Designing a nanobody against 4-vinyl reductase

The target is 4-vinyl reductase from Chloroflexota: MTSTPRDVAESGQLAYAFPNKMGRILLLAMEEVMGQNGLMAILNLANLRHLQGRYPPNNFDLDFLFDDVSRLFTALDEMYGPRGGRSLALRIGRACFRFGIKDFGPMLGVADLAFRVVPLEMKIRIGLEVSAEVFNRFSDHRVRLGEDEEYLLWVVDRCGVCWGRETAAPSCHATVGFLQEGLYWVSGGRNFEVEEVACIAAGDETCTVQIGRQPVD

The binder starts as this nanobody, numbered sequentially along its chain: QVQLQESGGGLVQPGGSLRLSCAASGFTLRDYSSYWVRQAPEKGLEWVSTITRIDGSTYYKDSVKGRFTVSRDNAKNTLYLQMNSLKPEDAAQYYCATVGIVDDGIRSYRGQGTQVTVSS

Backbone model:
Amino acid sequence: MTSTPRDVAESGQLAYAFPNKMGRILLLAMEEVMGQNGLMAILNLANLRHLQGRYPPNNFDLDFLFDDVSRLFTALDEMYGPRGGRSLALRIGRACFRFGIKDFGPMLGVADLAFRVVPLEMKIRIGLEVSAEVFNRFSDHRVRLGEDEEYLLWVVDRCGVCWGRETAAPSCHATVGFLQEGLYWVSGGRNFEVEEVACIAAGDETCTVQIGRQPVD
Amino acid sequence: QVQLQESGGGLVQPGGSLRLSCAASGFTLRDYSSYWVRQAPEKGLEWVSTITRIDGSTYYKDSVKGRFTVSRDNAKNTLYLQMNSLKPEDAAQYYCATVGIVDDGIRSYRGQGTQVTVSS
Repeated sequence: MTSTPRDVAESGQLAYAFPNKMGRILLLAMEEVMGQNGLMAILNLANLRHLQGRYPPNNFDLDFLFDDVSRLFTALDEMYGPRGGRSLALRIGRACFRFGIKDFGPMLGVADLAFRVVPLEMKIRIGLEVSAEVFNRFSDHRVRLGEDEEYLLWVVDRCGVCWGRETAAPSCHATVGFLQEGLYWVSGGRNFEVEEVACIAAGDETCTVQIGRQPVD
Repeated sequence: QVQLQESGGGLVQPGGSLRLSCAASGFTLRDYSSYWVRQAPEKGLEWVSTITRIDGSTYYKDSVKGRFTVSRDNAKNTLYLQMNSLKPEDAAQYYCATVGIVDDGIRSYRGQGTQVTVSS
């Protein structure tokens, strides 16, 4: 199954996108992980030089294309190889969560005593629901939640991270990193098993990430 | 003005029933996961029940499972906790709380609470 933007056909001008706010978060995350010079090199390799020193504005306009995002991650793999690119993408994904919670959750009460007493698995389910809704409400990225007897599932039906890529194995490492950090944050410091087991870029119908129900530490 | 207002607390005998309400104003309750917590005198805050935003699945603390039912009426923008077979250990101040997405980000709200007293 493919998720194809209708805008590329004869309809004219629409492409799938993230809001500028999320594009800004991505570039801030990349700068944190790689430094300014590393980010500038990746932007050059990805043919996104217009973003050098001109990060997207902090607004909800859908102007940061899926293609821009996937070209950034492709550039990481091209510059650093698949192992190096994976390692960086994981770290970038974790940083995206940290910047994202600052930007999307200013009223989310870490000080709210009511949420602190919610059981761990329920915190995780609520956290995943809120995260999925951020993407679904504010972007063209499409996420649904599922589960089986062993795992909670993060299922992406339209994926901006691997958009237009063809890879031999699951490639949405930034999604894995984002979920790792989100689970760490919502749990108050516990780590969980997070693994992408299906990926649209690898020929699957969805990008599917398995999340362990119990912390590993 | 965003507000959660609990009501329906009171004095009840052991084995009795109460229905707590939590009316939301200034936001749409359907967009939030909602939960009930309680606090007894000289005890910490304790989770009671959750109803999820996406599919409306319900979850309960083991000691209340089978006796309490959480529900949501989206038309009335109100969350409920039906409490049956009440025990003295259920006596507490009960709070409703929410977390979800509005307009420009993630939001969390909590009400002022309503008192439940169980005595013979």

All structures and binding outcomes here are computed predictions rather than measurements.

What happens when the starting nanobody takes Thr50→Leu and Gly105→Gln?

The design ranks higher and becomes the baseline. In CDR2, Leu50 rests against target Met122 as threonine did, offering a more hydrophobic partner. In CDR3, Gly105 only grazed the target, whereas Gln105 hydrogen-bonds to the backbone of target Asp103. Either mutation could account for the gain.

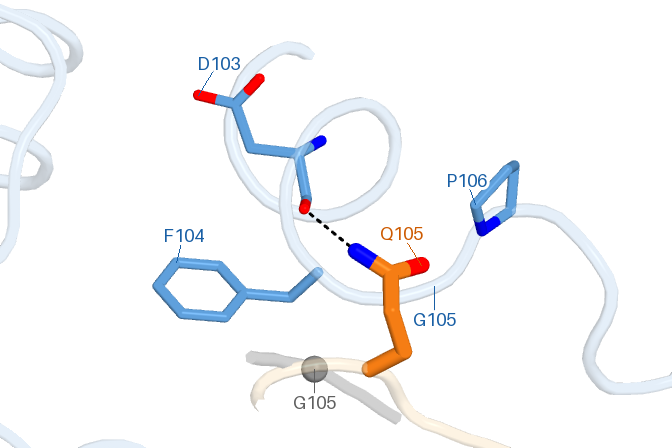
Gly105→Gln near target Asp103 and Phe104, with the old residue gray, the new one orange and the target's residues blue. Throughout, dashed lines are the polar contacts of just the one model drawn; some don't hold up in repeat predictions, and the text doesn't count them.

How do Arg53→Ser and Val102→Phe fare?

Predicted affinity increases, and both are kept. CDR2 position 53 trades a salt bridge with target Glu133 for side-chain and backbone hydrogen bonds to target Glu129, so that bridge appears dispensable. Neither residue at CDR3 position 102 makes a lasting target contact, leaving its contribution unclear.

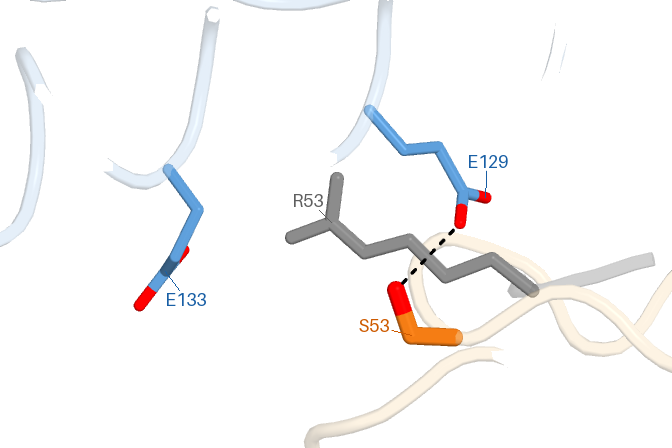
Arg53→Ser beside target Glu129 and Glu133.

What about Ser33→Arg with Ile106→Pro?

This design ranks far lower and is set aside. Arg33 in CDR1 replaces a hydrogen bond to target Glu129 with salt bridges to Glu129 and Glu133. In CDR3, however, Pro106 loses isoleucine's backbone hydrogen bond with target Phe104 and its contact with target Val130. Proline lacks an amide hydrogen and restricts the backbone, a plausible cause, though the bulky arginine may share the blame.

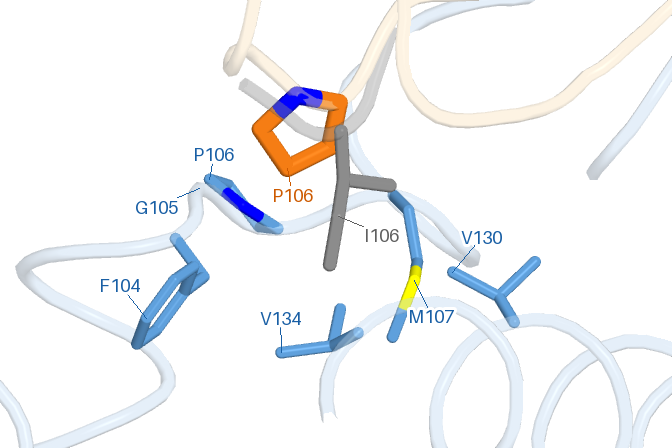
Ile106→Pro near target Phe104, Met107 and Val130.

Do Tyr59→Asn and Val99→Leu change anything?

The ranking is about the same, so the baseline stays. Leu99 in CDR3 extends valine's contact with target Ile126 to Phe115 and Val130. Asn59 in CDR2 still meets target Met122 but loses tyrosine's packing and hydrogen bond with target Arg125. The gains and losses may cancel.

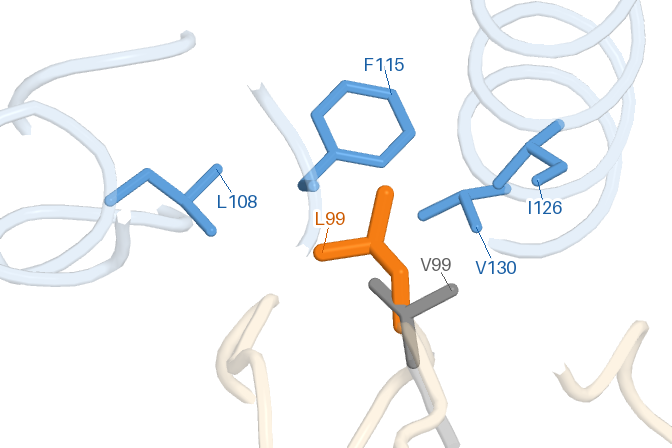
Val99→Leu among target Phe115, Ile126 and Val130.

What follows from Tyr32→Glu and Tyr35→Lys in CDR1?

They are expected to hurt greatly and are dropped. Tyr32 only brushed target Arg137, while Tyr35 lay against target Ala114 and Val118. The variant cannot be placed reliably, so its contacts are unknown, but burying a lysine on that nonpolar patch would probably be costly.

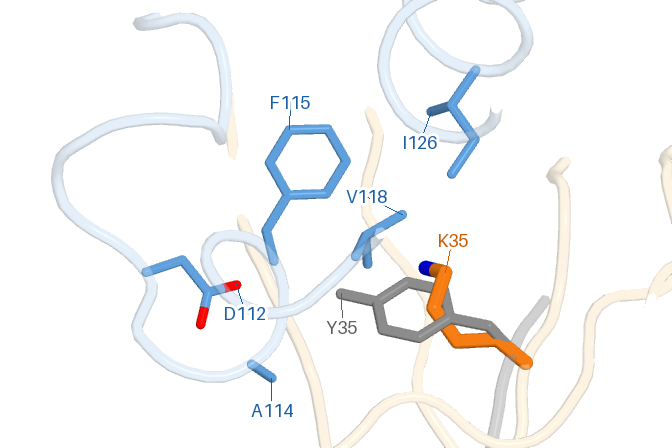
Tyr35→Lys, overlaid on the baseline pose, near target Ala114, Phe115 and Val118.

Where do Ser53→Tyr and Asp104→Glu leave the design?

Predicted affinity is essentially unchanged, and neither is kept. Tyr53 leans on target Glu129 in place of serine's hydrogen bonds. In CDR3, Glu104 touches target Phe60 and Phe138 just as aspartate did, suggesting room for either acid.

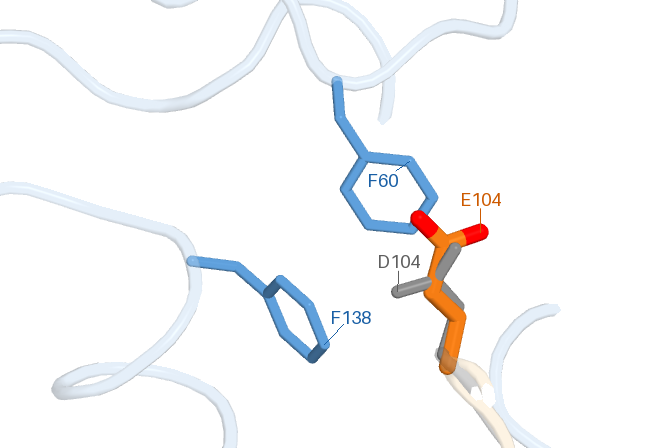
Asp104→Glu beside target Phe60 and Phe138.

And if the mutations are Tyr59→Gln and Asp104→Ile?

The design ranks lower, and the baseline holds. Gln59 still reaches target Met122 and Arg125 but lacks tyrosine's hydrogen bond to the latter. Ile104 keeps target Phe60 and loses Phe138, so a more hydrophobic side chain gains no contacts here. Either loss may matter, despite a new salt bridge from binder Arg110 to target Asp112.

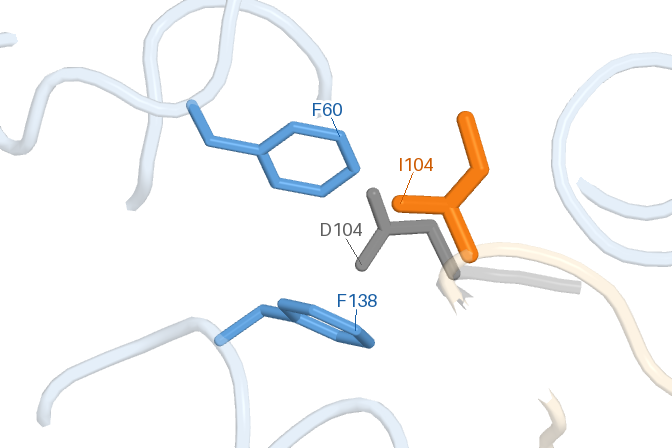
Asp104→Ile beside target Phe60 and Phe138.

What is the effect of Ile54→Gly and Ile101→Leu?

The pair is expected to help and joins the baseline. Gly54 in CDR2 gives up isoleucine's contacts with target Glu129 and Leu145. Leu101 in CDR3 keeps the same target partners: Glu133, Val134, Arg137 and Phe138. These contacts do not explain the gain, though leucine may fit better or glycine may relax its loop.

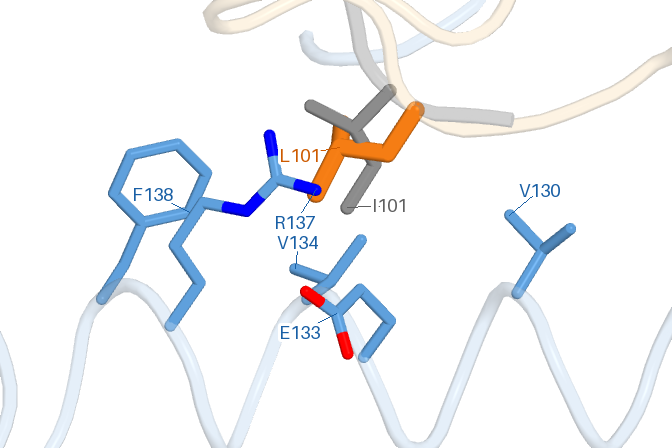
Ile101→Leu among target Glu133, Val134, Arg137 and Phe138.

How does a design with Ser33→Thr and Ser34→Ile compare?

It ranks higher, and both mutations carry forward. Like serine, Thr33 touches target Ile126 and hydrogen-bonds to target Glu129, while position 34 has no stable target contact before or after. The β-branched residues might steady CDR1, an indirect effect. Elsewhere, binder Asp104 picks up contact with target Phe138.

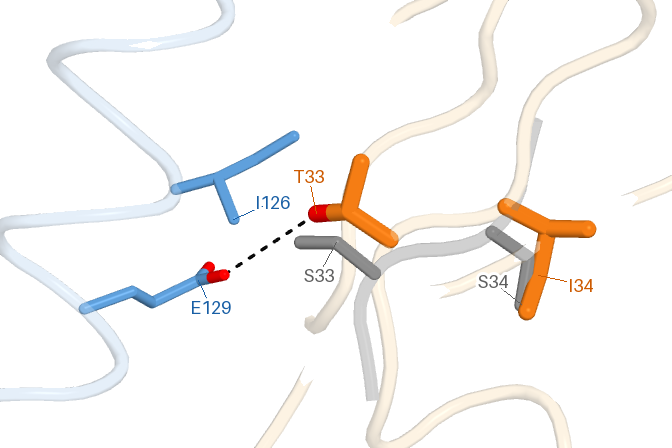
Ser33→Thr and Ser34→Ile with target Ile126 and Glu129.

What do Tyr35→Leu and Leu101→Gly do?

Predicted affinity decreases sharply, so both are discarded. Leu35 retains target Ala114 and Val118 but loses Phe115. Gly101 gives up leucine's packing along the target helix from Glu133 to Phe138, and the nanobody shifts position. Shrinking two hydrophobic anchors together probably unseats it.

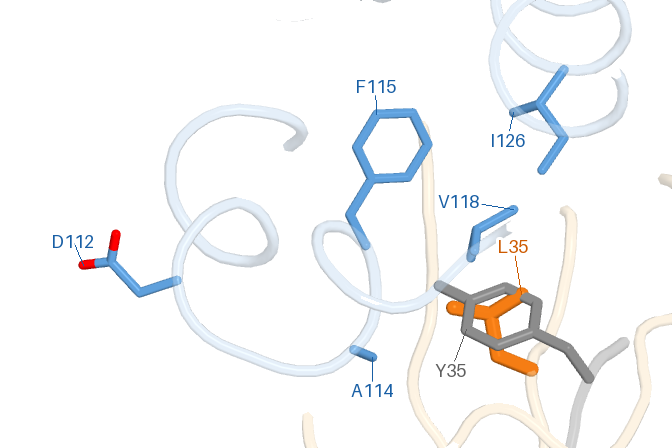
Tyr35→Leu near target Ala114, Phe115 and Val118.

How about Tyr35→Pro with Leu101→Ile?

This pair ranks lower and is not adopted. Pro35 touches target Phe115 and Val118 but loses Ala114, and proline may distort its own strand. Ile101 covers the same target residues as leucine and adds backbone hydrogen bonds, making position 35 the likelier cause, though neither mutation is tested alone.

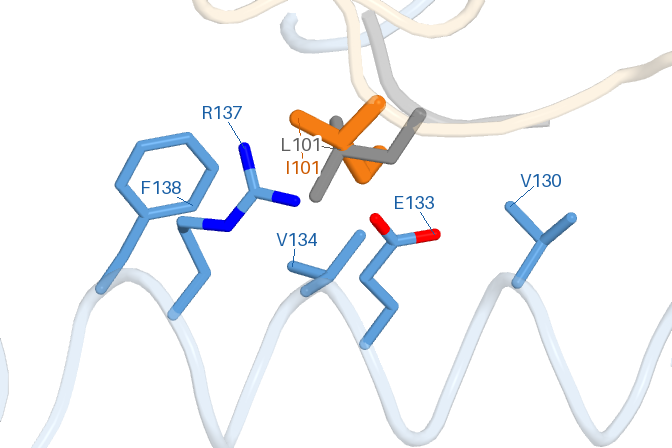
Leu101→Ile among target Glu133, Val134, Arg137 and Phe138.

What comes of Thr33→Met and Tyr35→Val?

They are expected to hurt, and the baseline stands. Met33 lies against target Ile126 and Glu129 without threonine's hydrogen bond. Val35 reaches only target Phe115, losing Ala114 and Val118, and seems too small to span the patch that tyrosine covers.

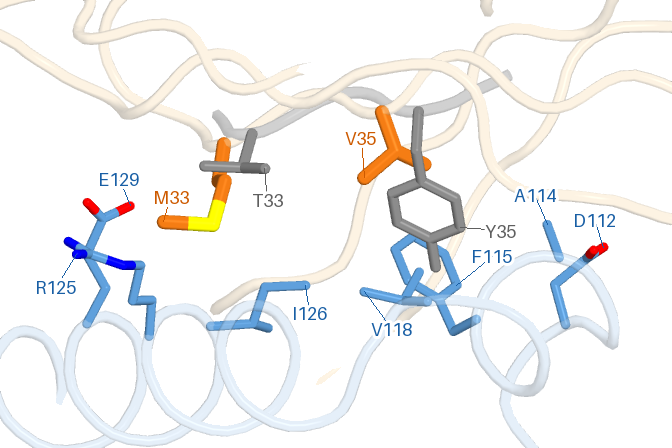
Tyr35→Val and Thr33→Met near target Ala114, Phe115, Ile126 and Glu129.

Where does a design with Val99→Ile and Leu101→Phe rank?

It ranks lower and is passed over. Ile99 adds target Leu108 to valine's contact with Phe115. Phe101 gains target Phe104 but loses Glu133, and binder Asp104 parts from target Phe138. The added bulk may disturb how CDR3 sits.

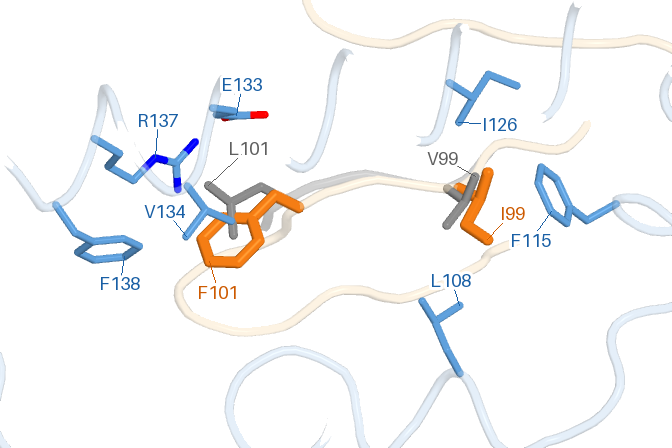
Leu101→Phe and Val99→Ile near target Leu108, Phe115, Val134 and Phe138.

What if Leu101→Tyr accompanies Ser108→Arg?

A large decrease in predicted affinity rules the pair out. In the baseline, Leu101 nestles against a target helix and Ser108, also in CDR3, hydrogen-bonds to target Asp112. No dependable arrangement emerges for the variant, so crowding by the larger side chains is only a possible explanation.

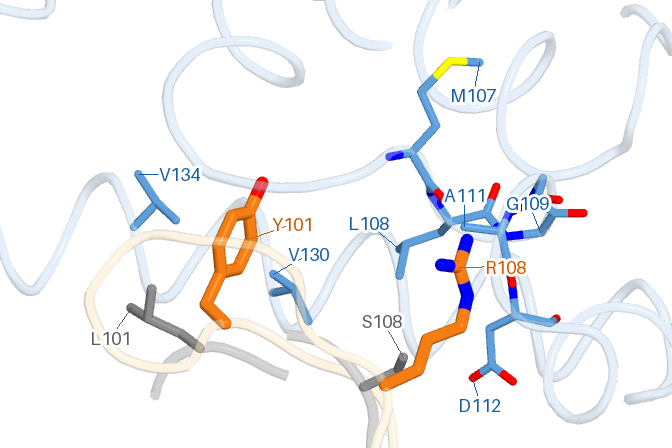
Leu101→Tyr and Ser108→Arg, overlaid on the baseline pose, near target Leu108, Asp112 and Val134.

How do Leu101→Phe and Ile106→His perform together?

The design ranks far lower, and neither mutation stays. Phe101 loses leucine's contact with target Val134. His106 exchanges isoleucine's backbone pairing with target Phe104 for hydrogen bonds along target Met107, Leu108 and Gly109. These polar contacts apparently cannot replace the original aliphatic fit.

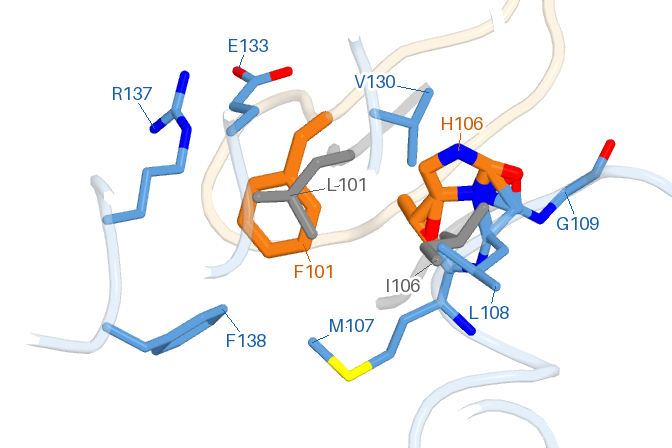
Ile106→His and Leu101→Phe near target Met107, Leu108, Arg137 and Phe138.

What happens with Ile106→Asn and Ser108→Arg?

They are expected to hurt severely and are left out. Neither new residue holds a target contact, whereas Ile106 engaged target Phe104, Leu108 and Val130, and Ser108 bonded to target Asp112. The nanobody moves, and its Leu101 leaves target Glu133, Val134 and Arg137, suggesting that this stretch helps position the rest of CDR3.

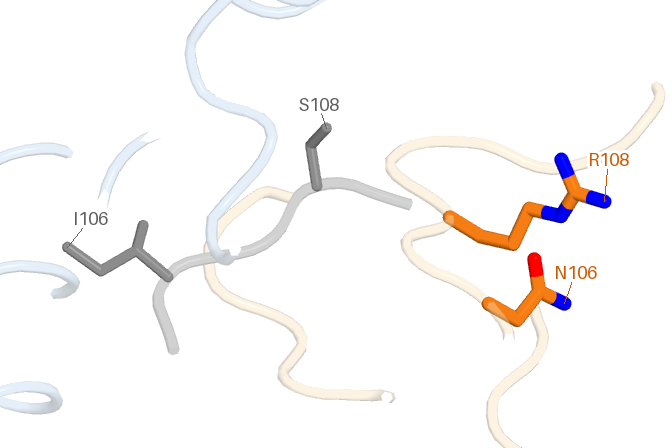
Ile106→Asn and Ser108→Arg, with the baseline nanobody overlaid on the variant's pose.

Which design ranks highest overall?

It is the one carrying Ser33→Thr, Ser34→Ile, Thr50→Leu, Arg53→Ser, Ile54→Gly, Ile101→Leu, Val102→Phe and Gly105→Gln. It ranks far higher than the start, and its interface is predicted with confidence.

Its sequence is: QVQLQESGGGLVQPGGSLRLSCAASGFTLRDYTIYWVRQAPEKGLEWVSLITSGDGSTYYKDSVKGRFTVSRDNAKNTLYLQMNSLKPEDAAQYYCATVGLFDDQIRSYRGQGTQVTVSS

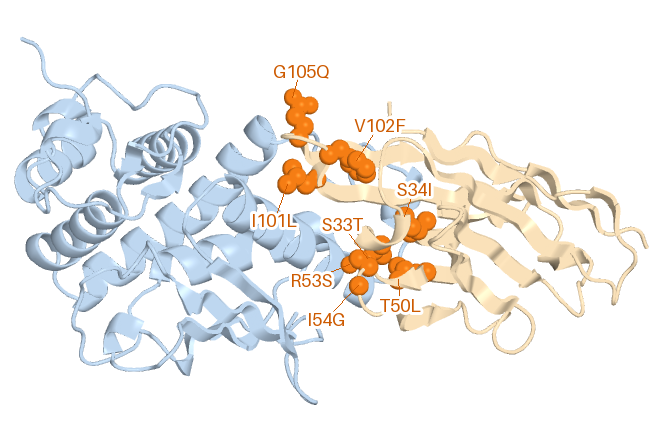
The whole final complex, with the target pale blue, the binder pale orange and side chains that differ from the start as orange spheres.

So what does this target want from a binder?

The predictions favor hydrophobic packing supported by a few hydrogen bonds. In CDR3, that means medium aliphatic side chains: Leu101 against target Glu133, Val134, Arg137 and Phe138, and Ile106 against target Phe104, Leu108 and Val130, with its backbone free to pair. The nanobody's aromatic Tyr35 covers target Ala114, Phe115 and Val118, and framework Val37, Leu45 and Trp47 extend that patch. Binder Leu50 and Tyr59 meet target Met122, while small hydroxyl residues, Thr33 and Ser108, bond to target Glu129 and Asp112 respectively.

Because mutations come in pairs, individual blame is an inference. Still, the predictions favor avoiding smaller or charged residues at binder position 35, glycine or aromatic rings at 101, proline or polar residues at 106, and long side chains at 33 and 108.